# Mutating a nanobody at the helical face of YmgB/AriR

The nanobody covered a mostly helical surface of YmgB/AriR, a biofilm and acid-resistance regulator from Erwiniaceae. It lay across one helix, where small and hydrophobic side chains alternate with glutamates, and reached over to a loop near the C-terminus.

Target: MQEQQTNTAAEIEAYLMASVKNMDDESMVIGEIIAELTAREGMVSNKKIIMQLLERLETEHDVVMLDVYRNALEIVVHRTPDDLVK

Starting nanobody: QVQLVESGGGSVQAGGSLRLSCAASGTLNRYSVLGWFRQAPGKEREGVAALYKPSGSTYYADSVKGRFTVSLDNAKNTVYLQMNSLKPEDTALYYCAAIQLDFSSSYSLSAEVYWGQGTQVTVSA

Here is the predicted structure of the unmutated complex.
């Protein structure tokens, strides 16, 4: 069922980009984490964003928010393999 | 590209107040995070406060929480830092920063930071 799952790299990329365009909650969470890290630590890196998302996943009880944090984590891990701010 | 100019620094006795201003010479529309940083002599630069424009949420370093307030006046393209109950430990050069985030158009999240030149705050005992 690989063709029905994904046929080409271009089709996979198009699906991912369409999914990203509908991620307002996830981008909001990521932006708020970046602002918080800016204020509290004075620096931001992918590692620090990931650590913040993992902490929220560990302490959050709202199923809807847990899904948002999981999706945000995938965005950061998938899209940003290196540090964002040097 | 935006230029940021801080003002409002000065000398004040402990317990006093100051309001710092950060005037932008260009639009702030592309900058999602607006922040204040400070650097005391012999110390590393540290974050003080930040505002996330899309949500209006504000965040603070533990050392200033409850005493400092960051705000934005969009009409004036100016970010403020209201500093109350100042302590000698708040003595530092204060910097404004505008941070552009871009994660809507690519597989990578990127950030660009634009800094002001700083304004000195000195708090005497």
């Amino acid at each position: 069922m690989q063709e029905q799952q994904t046929n080409t790299a271009a089709e996979i990329e198009a699906y991912l980009m369409a999914s990203v365009k509908n991620m307002d909650d996830e981008s909001m969470v990521i932006g708020e984490i970046i602002a918080e890290l800016t204020a509290r630590e004075g620096m931001v890196s992918n590692k620090k964003i990931i650590m913040q998302l993992l902490e929220r996943l560990e302490t959050e009880h709202d199923v809807v928010m847990l899904d948002v944090y999981r999706n945000a984590l995938e965005i950061v891990v998938h899209r940003t393999p290196d540090d964002l701010v040097k | 590209q935006v230029q940021l100019v801080e003002s409002g620094g000065g000398s004040v006795q402990a317990g006093g107040s100051l309001r710092l201003s950060c005037a932008a010479s260009g639009t702030l529309n592309r900058y999602s995070v607006l922040g204040w940083f400070r650097q005391a002599p012999g110390k590393e630069r540290e974050g003080v406060a930040a505002l996330y424009k899309p949500s209006g949420s504000t965040y603070y370093a533990d050392s200033v929480k409850g005493r400092f307030t960051v705000s934005l006046d969009n009409a004036k393209n100016t970010v403020y830092l209201q500093m109350n109950s100042l302590k000698p430990e708040d003595t530092a050069l204060y910097y404004c920063a505008a941070i552009q985030l871009d994660f809507s158009s690519s597989y990578s999240l990127s950030a660009e930071v634009y800094w002001g030149q700083g304004t000195q705050v000195t708090v005497s005992a």

Numbering runs sequentially along each chain and follows no antibody scheme. All structures and effects described here came from computational prediction, and none was confirmed by experiment. Each trial was built on the current lead, initially the starting nanobody, and compared with it.

## 1. Y52G

The binder's Tyr52, in CDR2, lay against target Met28, Gly31 and Glu32. In this binder, Y52G sharply reduced predicted binding. No reliable pose emerged. A helical glycine such as Gly31 leaves a flat patch that an aromatic ring can cover, and removing the ring probably left it bare.

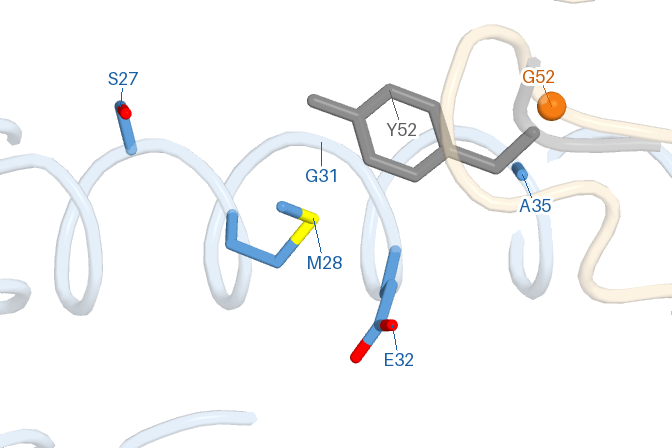
Y52G overlaid on the earlier pose near target Met28, Gly31 and Glu32, with the old side chain gray, the new one orange and target residues blue. In every panel, a dashed line is a polar contact in that particular model; the text goes by what most predictions agree on, which may be fewer bonds.

## 2. Y52V and S57R

Valine replaced the same tyrosine, while arginine replaced CDR2 Ser57, which grazed target Glu32. With this pair, predicted binding weakened greatly. The complex could not be modelled with confidence. Valine may have been too short to stand in for the ring, though the arginine could also have contributed.

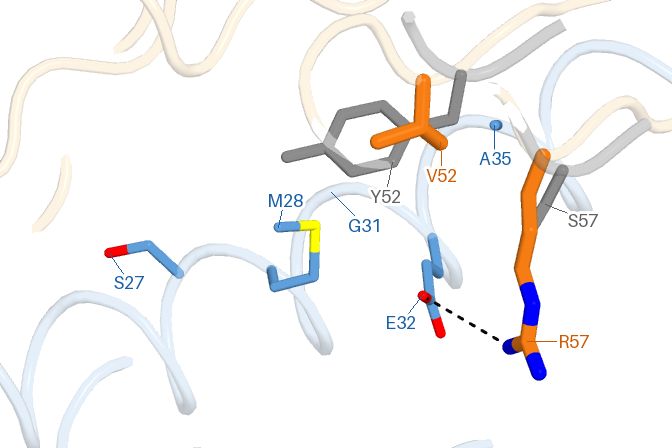
Y52V and S57R near target Met28, Gly31 and Glu32.

## 3. S104L and Y107E

In CDR3, Ser104 brushed target Arg79, and Tyr107 lightly touched His78, Arg79 and Thr80. The prediction for S104L with Y107E was weaker binding than for the current lead. The pose became uncertain. Such slight original contacts do not explain the loss, and neither mutation was tested alone.

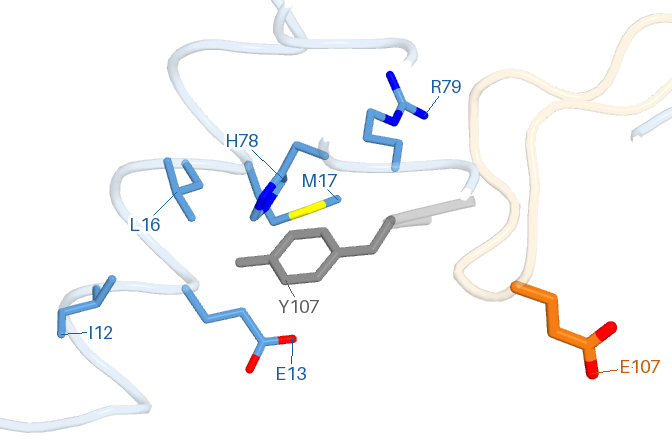
Y107E overlaid on the earlier pose near target His78 and Arg79.

## 4. A50L and Y52R

CDR2 Ala50 sat against target Ala35, Thr38 and Ala39, along the helix from Tyr52's patch around Gly31. With A50L and Y52R in place, modelled binding was far weaker. No dependable pose was found. Leucine may have crowded a close fit, arginine may have been a poor substitute for the flat ring, or both.

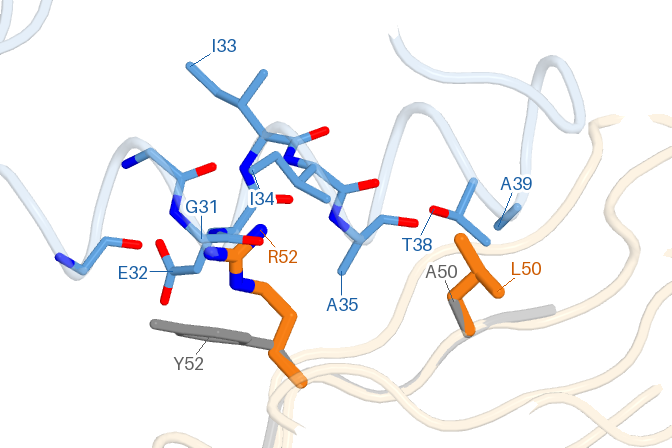
A50L and Y52R overlaid on the earlier pose near target Gly31, Ala35, Thr38 and Ala39.

## 5. P54T and S55R

In CDR2, Pro54 rested on target Met28 and Ser55 hydrogen-bonded to Glu32. Owing to P54T and S55R together, the predicted complex weakened severely. Its geometry was left unresolved. Arginine can pair with glutamate, but any such benefit apparently failed to offset replacing the rigid proline and the short hydrogen-bond donor.

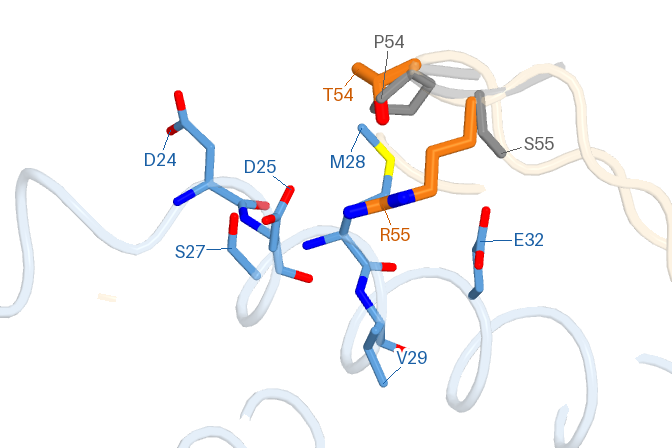
P54T and S55R overlaid on the earlier pose near target Met28 and Glu32.

## 6. P54R

Here only Pro54, the binder's contact with target Met28, was changed. P54R greatly reduced predicted binding. Again there was no trustworthy pose, even with Ser55 retained. Proline probably both shaped the CDR2 turn and offered the methionine a compact nonpolar surface, jobs that a flexible, charged side chain does poorly.

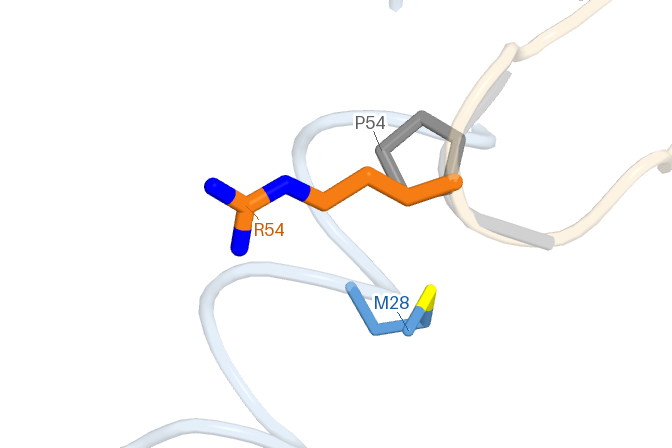
P54R overlaid on the earlier pose beside target Met28.

## 7. S57Q and S106R

Both serines were peripheral: Ser57 skimmed target Glu32, and CDR3 Ser106 skimmed Arg79. With S57Q and S106R, predicted binding improved, and this variant became the current lead. Gln57 still only grazed Glu32, while Arg106 packed against target Met23. That added contact may have helped, but this trial could not separate the two mutations.

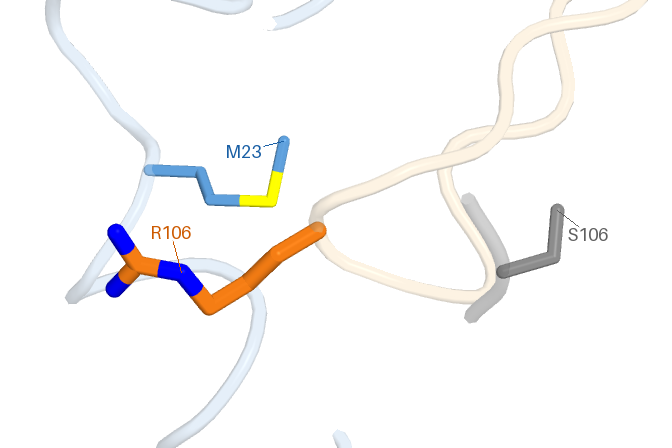
S106R beside target Met23, with the old binder overlaid on the new pose.

## 8. L109Y

In the current lead, CDR3 Leu109 leaned on target Arg79 and hydrogen-bonded to it through the backbone. The prediction for L109Y was stronger binding, and the mutation was carried forward.

Tyr109 packed against target Ile30, Val76, Arg79 and Leu84 and formed a hydrogen bond with Asn46. The binder's framework Phe37 also gained contact with target Val85. Tyrosine seemed well suited to this pocket, with a ring to fill the largely hydrophobic space and a hydroxyl to meet its polar partner.

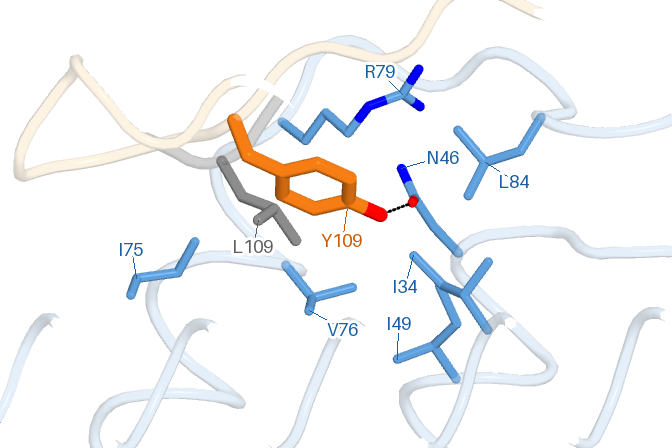
L109Y among target Asn46, Val76, Arg79 and Leu84.

## 9. Y59A

CDR2 Tyr59 covered target Ala35 and Glu36. With Y59A in place, computed binding was much weaker than for the current lead. Ala59 kept contact with Glu36 but lost Ala35. Elsewhere, binder Asp62 gained a salt bridge to target Arg40, and Gln57 and Arg106 packed against target Glu32 and Met23, respectively. These contacts apparently could not replace a broad ring lying over the helix.

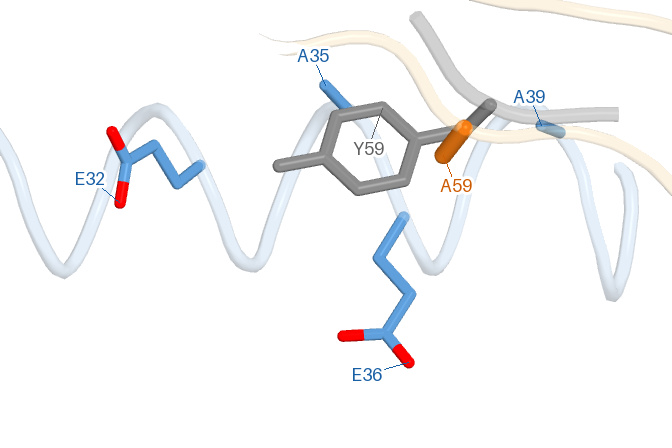
Y59A near target Glu32, Ala35 and Glu36.

## 10. A50M and L101F

Binder Ala50 faced target Ala35, Thr38 and Ala39, and CDR3 Leu101 packed against Ile34. Owing to A50M and L101F, the predicted complex weakened greatly. No convincing pose remained. Both mutations added hydrophobic bulk where the binder already met the helix, so crowding is plausible, though at which position is unclear.

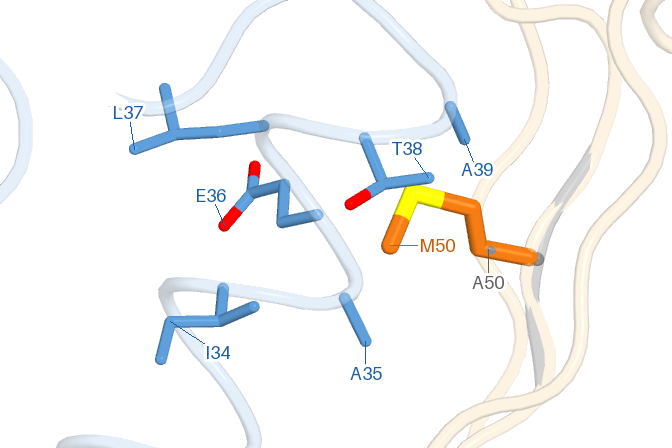
A50M overlaid on the earlier pose near target Ala35, Thr38 and Ala39.

## 11. L101R and Y109K

Binder Leu101 touched target Ile34, and Tyr109 occupied the pocket bounded by Ile30, Asn46, Val76, Arg79 and Leu84. Together, L101R and Y109K sharply reduced predicted binding. The variant could not be placed reliably. Each mutation directed a positive charge at hydrophobic surface, probably costing both packing and hydration.

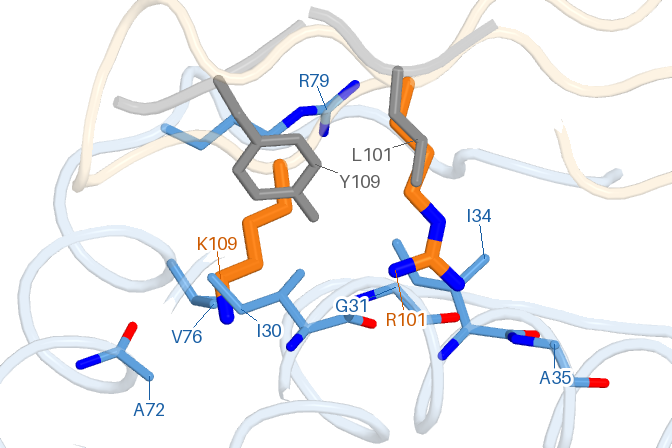
L101R and Y109K overlaid on the earlier pose near target Ile30, Ile34, Val76 and Arg79.

## 12. V113Y

Val113, late in CDR3, made only glancing contact with target Leu84 and Val85. With V113Y, predicted binding weakened. The tyrosine hydrogen-bonded to target Thr38, but binder Phe37 lost its packing against Val85. The larger side chain may have displaced the target's tail, giving up more than the new bond returned.

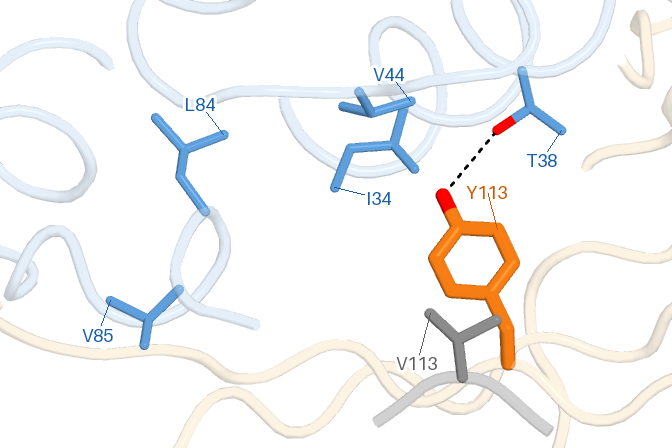
V113Y near target Thr38, Leu84 and Val85.

## 13. Y109N

This mutation changed only binder Tyr109, with its pocket packing and its hydrogen bond to target Asn46. The prediction for Y109N was far weaker binding. It yielded no credible pose. Asparagine can form hydrogen bonds, but was probably too short and polar to fill a site that had accepted leucine and tyrosine.

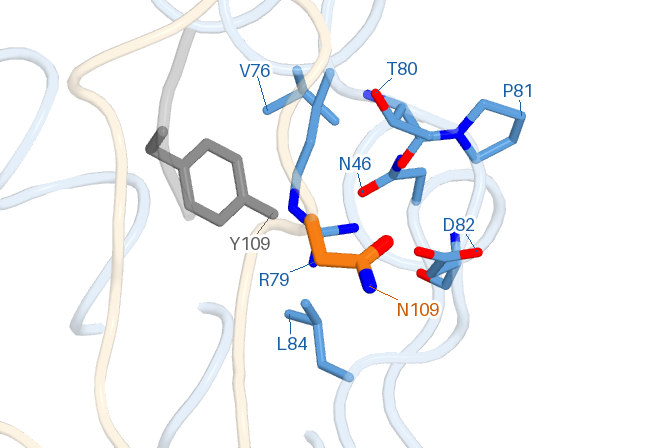
Y109N overlaid on the earlier pose near target Asn46, Val76, Arg79 and Leu84.

## 14. Y109R

Arginine next replaced Tyr109 between target Val76, Arg79 and Leu84. With Y109R in place, modelled binding was far weaker than for the current lead. The pose was again undetermined. Length alone did not suffice, presumably because it brought a positive charge among nonpolar side chains and close to target Arg79.

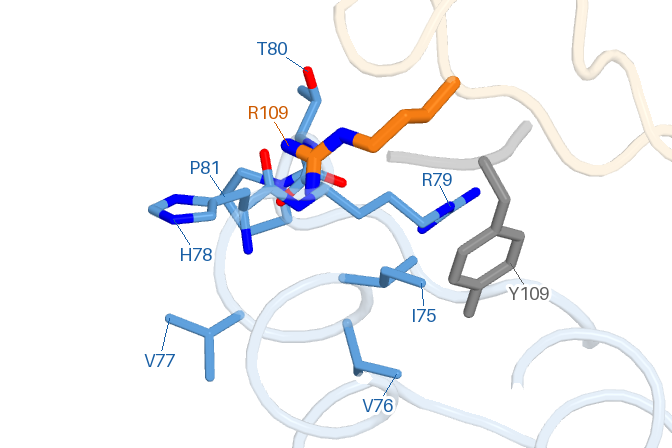
Y109R overlaid on the earlier pose near target Val76 and Arg79.

## 15. V33T

CDR1 Val33 packed against target Ala35. After V33T, the predicted complex held about as well as before, and the lead kept valine. Thr33 preserved the contact, probably because it has nearly the same branched shape. Binder Tyr31 gained a hydrogen bond to target Asp24 and packing on Ser27, and Tyr59 touched Glu32, without a net benefit.

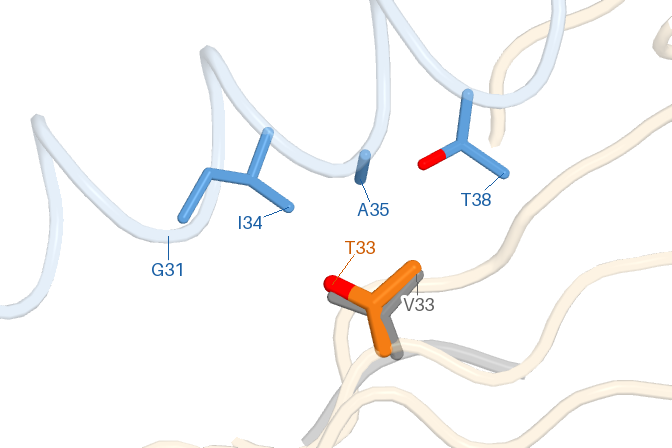
V33T near target Ile34 and Ala35.

## 16. R106D

In the current lead, binder Arg106 only brushed target Ser19, Met23 and Ile75. R106D did not appreciably alter predicted binding and was not kept. Asp106 made light contact with Met23. Tolerance of a charge reversal suggested that this position sat at the exposed rim and did not depend on positive charge.

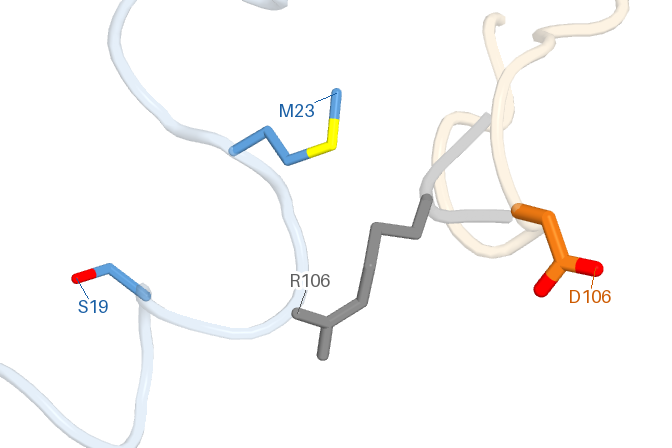
R106D near target Ser19 and Met23.

## 17. Q57S

Binder Gln57 had no consistent contact with the target, and this mutation restored the starting serine. With Q57S, predicted binding improved, giving a new lead. Ser57 hydrogen-bonded to target Glu32, and CDR3 Ser108 gained hydrogen bonds to the backbone of His78 and Arg79. The short hydroxyl side chain probably met the carboxylate better than glutamine could. In hindsight, the gain in trial 7 more likely came from S106R, for reasons the contacts leave unclear.

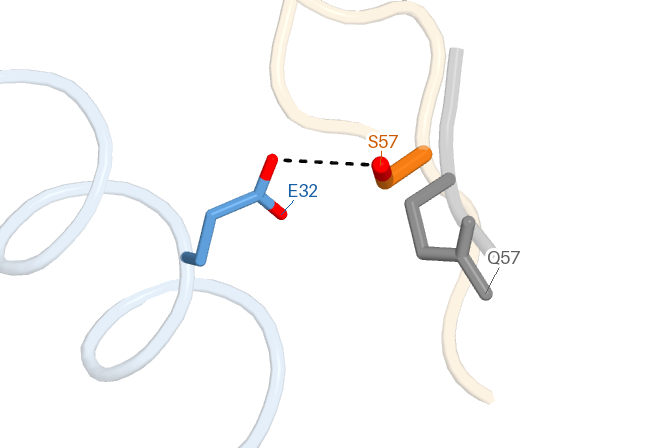
Q57S beside target Glu32.

## 18. S55E

Binder Ser55 also hydrogen-bonded to target Glu32. The prediction for S55E was weaker binding than for the current lead. Glu55 packed against Met28 but placed its negative charge near Glu32. The hydrogen bonds from Ser57 to Glu32 and from Ser108 to the target backbone were lost too, suggesting that repulsion disturbed the fit beyond CDR2.

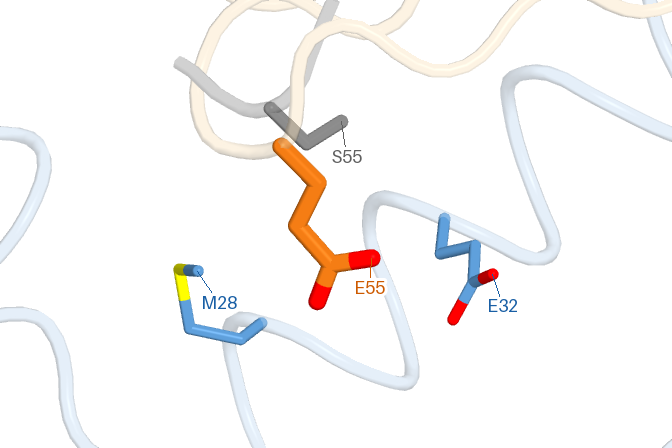
S55E near target Met28 and Glu32, with the old binder overlaid on the new pose.

## What the predictions favored on this target

The best design came from trial 17. It differed from the start by S106R and L109Y, and had a confidently modelled interface and far stronger predicted binding.

Final nanobody: QVQLVESGGGSVQAGGSLRLSCAASGTLNRYSVLGWFRQAPGKEREGVAALYKPSGSTYYADSVKGRFTVSLDNAKNTVYLQMNSLKPEDTALYYCAAIQLDFSSRYSYSAEVYWGQGTQVTVSA

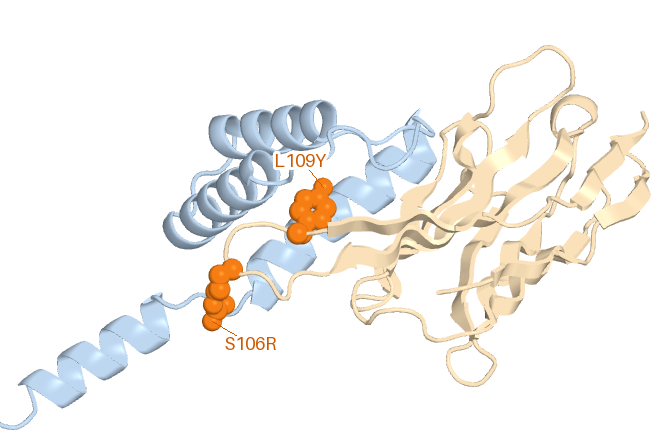
The whole final complex, with the target pale blue, the binder pale orange and the side chains that differ from the start as orange spheres.

Along the target helix, the predictions favored broad, flat side chains over small residues: binder Tyr52 across Met28 and Gly31, and Tyr59 over Ala35. Pro54 suited the contact with Met28. Target Glu32 was best served by short hydrogen-bond donors, the serines at binder positions 55 and 57. Ala50 and Leu101 fitted the helix as they were, although their replacements were tested only in pairs.

At binder position 109, the predictions favored tyrosine, whose ring filled the pocket around target Ile30, Val76 and Leu84 and which hydrogen-bonded to Asn46. Position 106 accepted either charge, and position 33 took valine or threonine.

The changes to avoid were stripping the CDR2 rings, replacing Pro54, putting a short polar or positively charged residue at 109, and placing an acid at 55 beside target Glu32. Tyrosine at 113 was also disfavored, as, more tentatively, was added bulk at 50.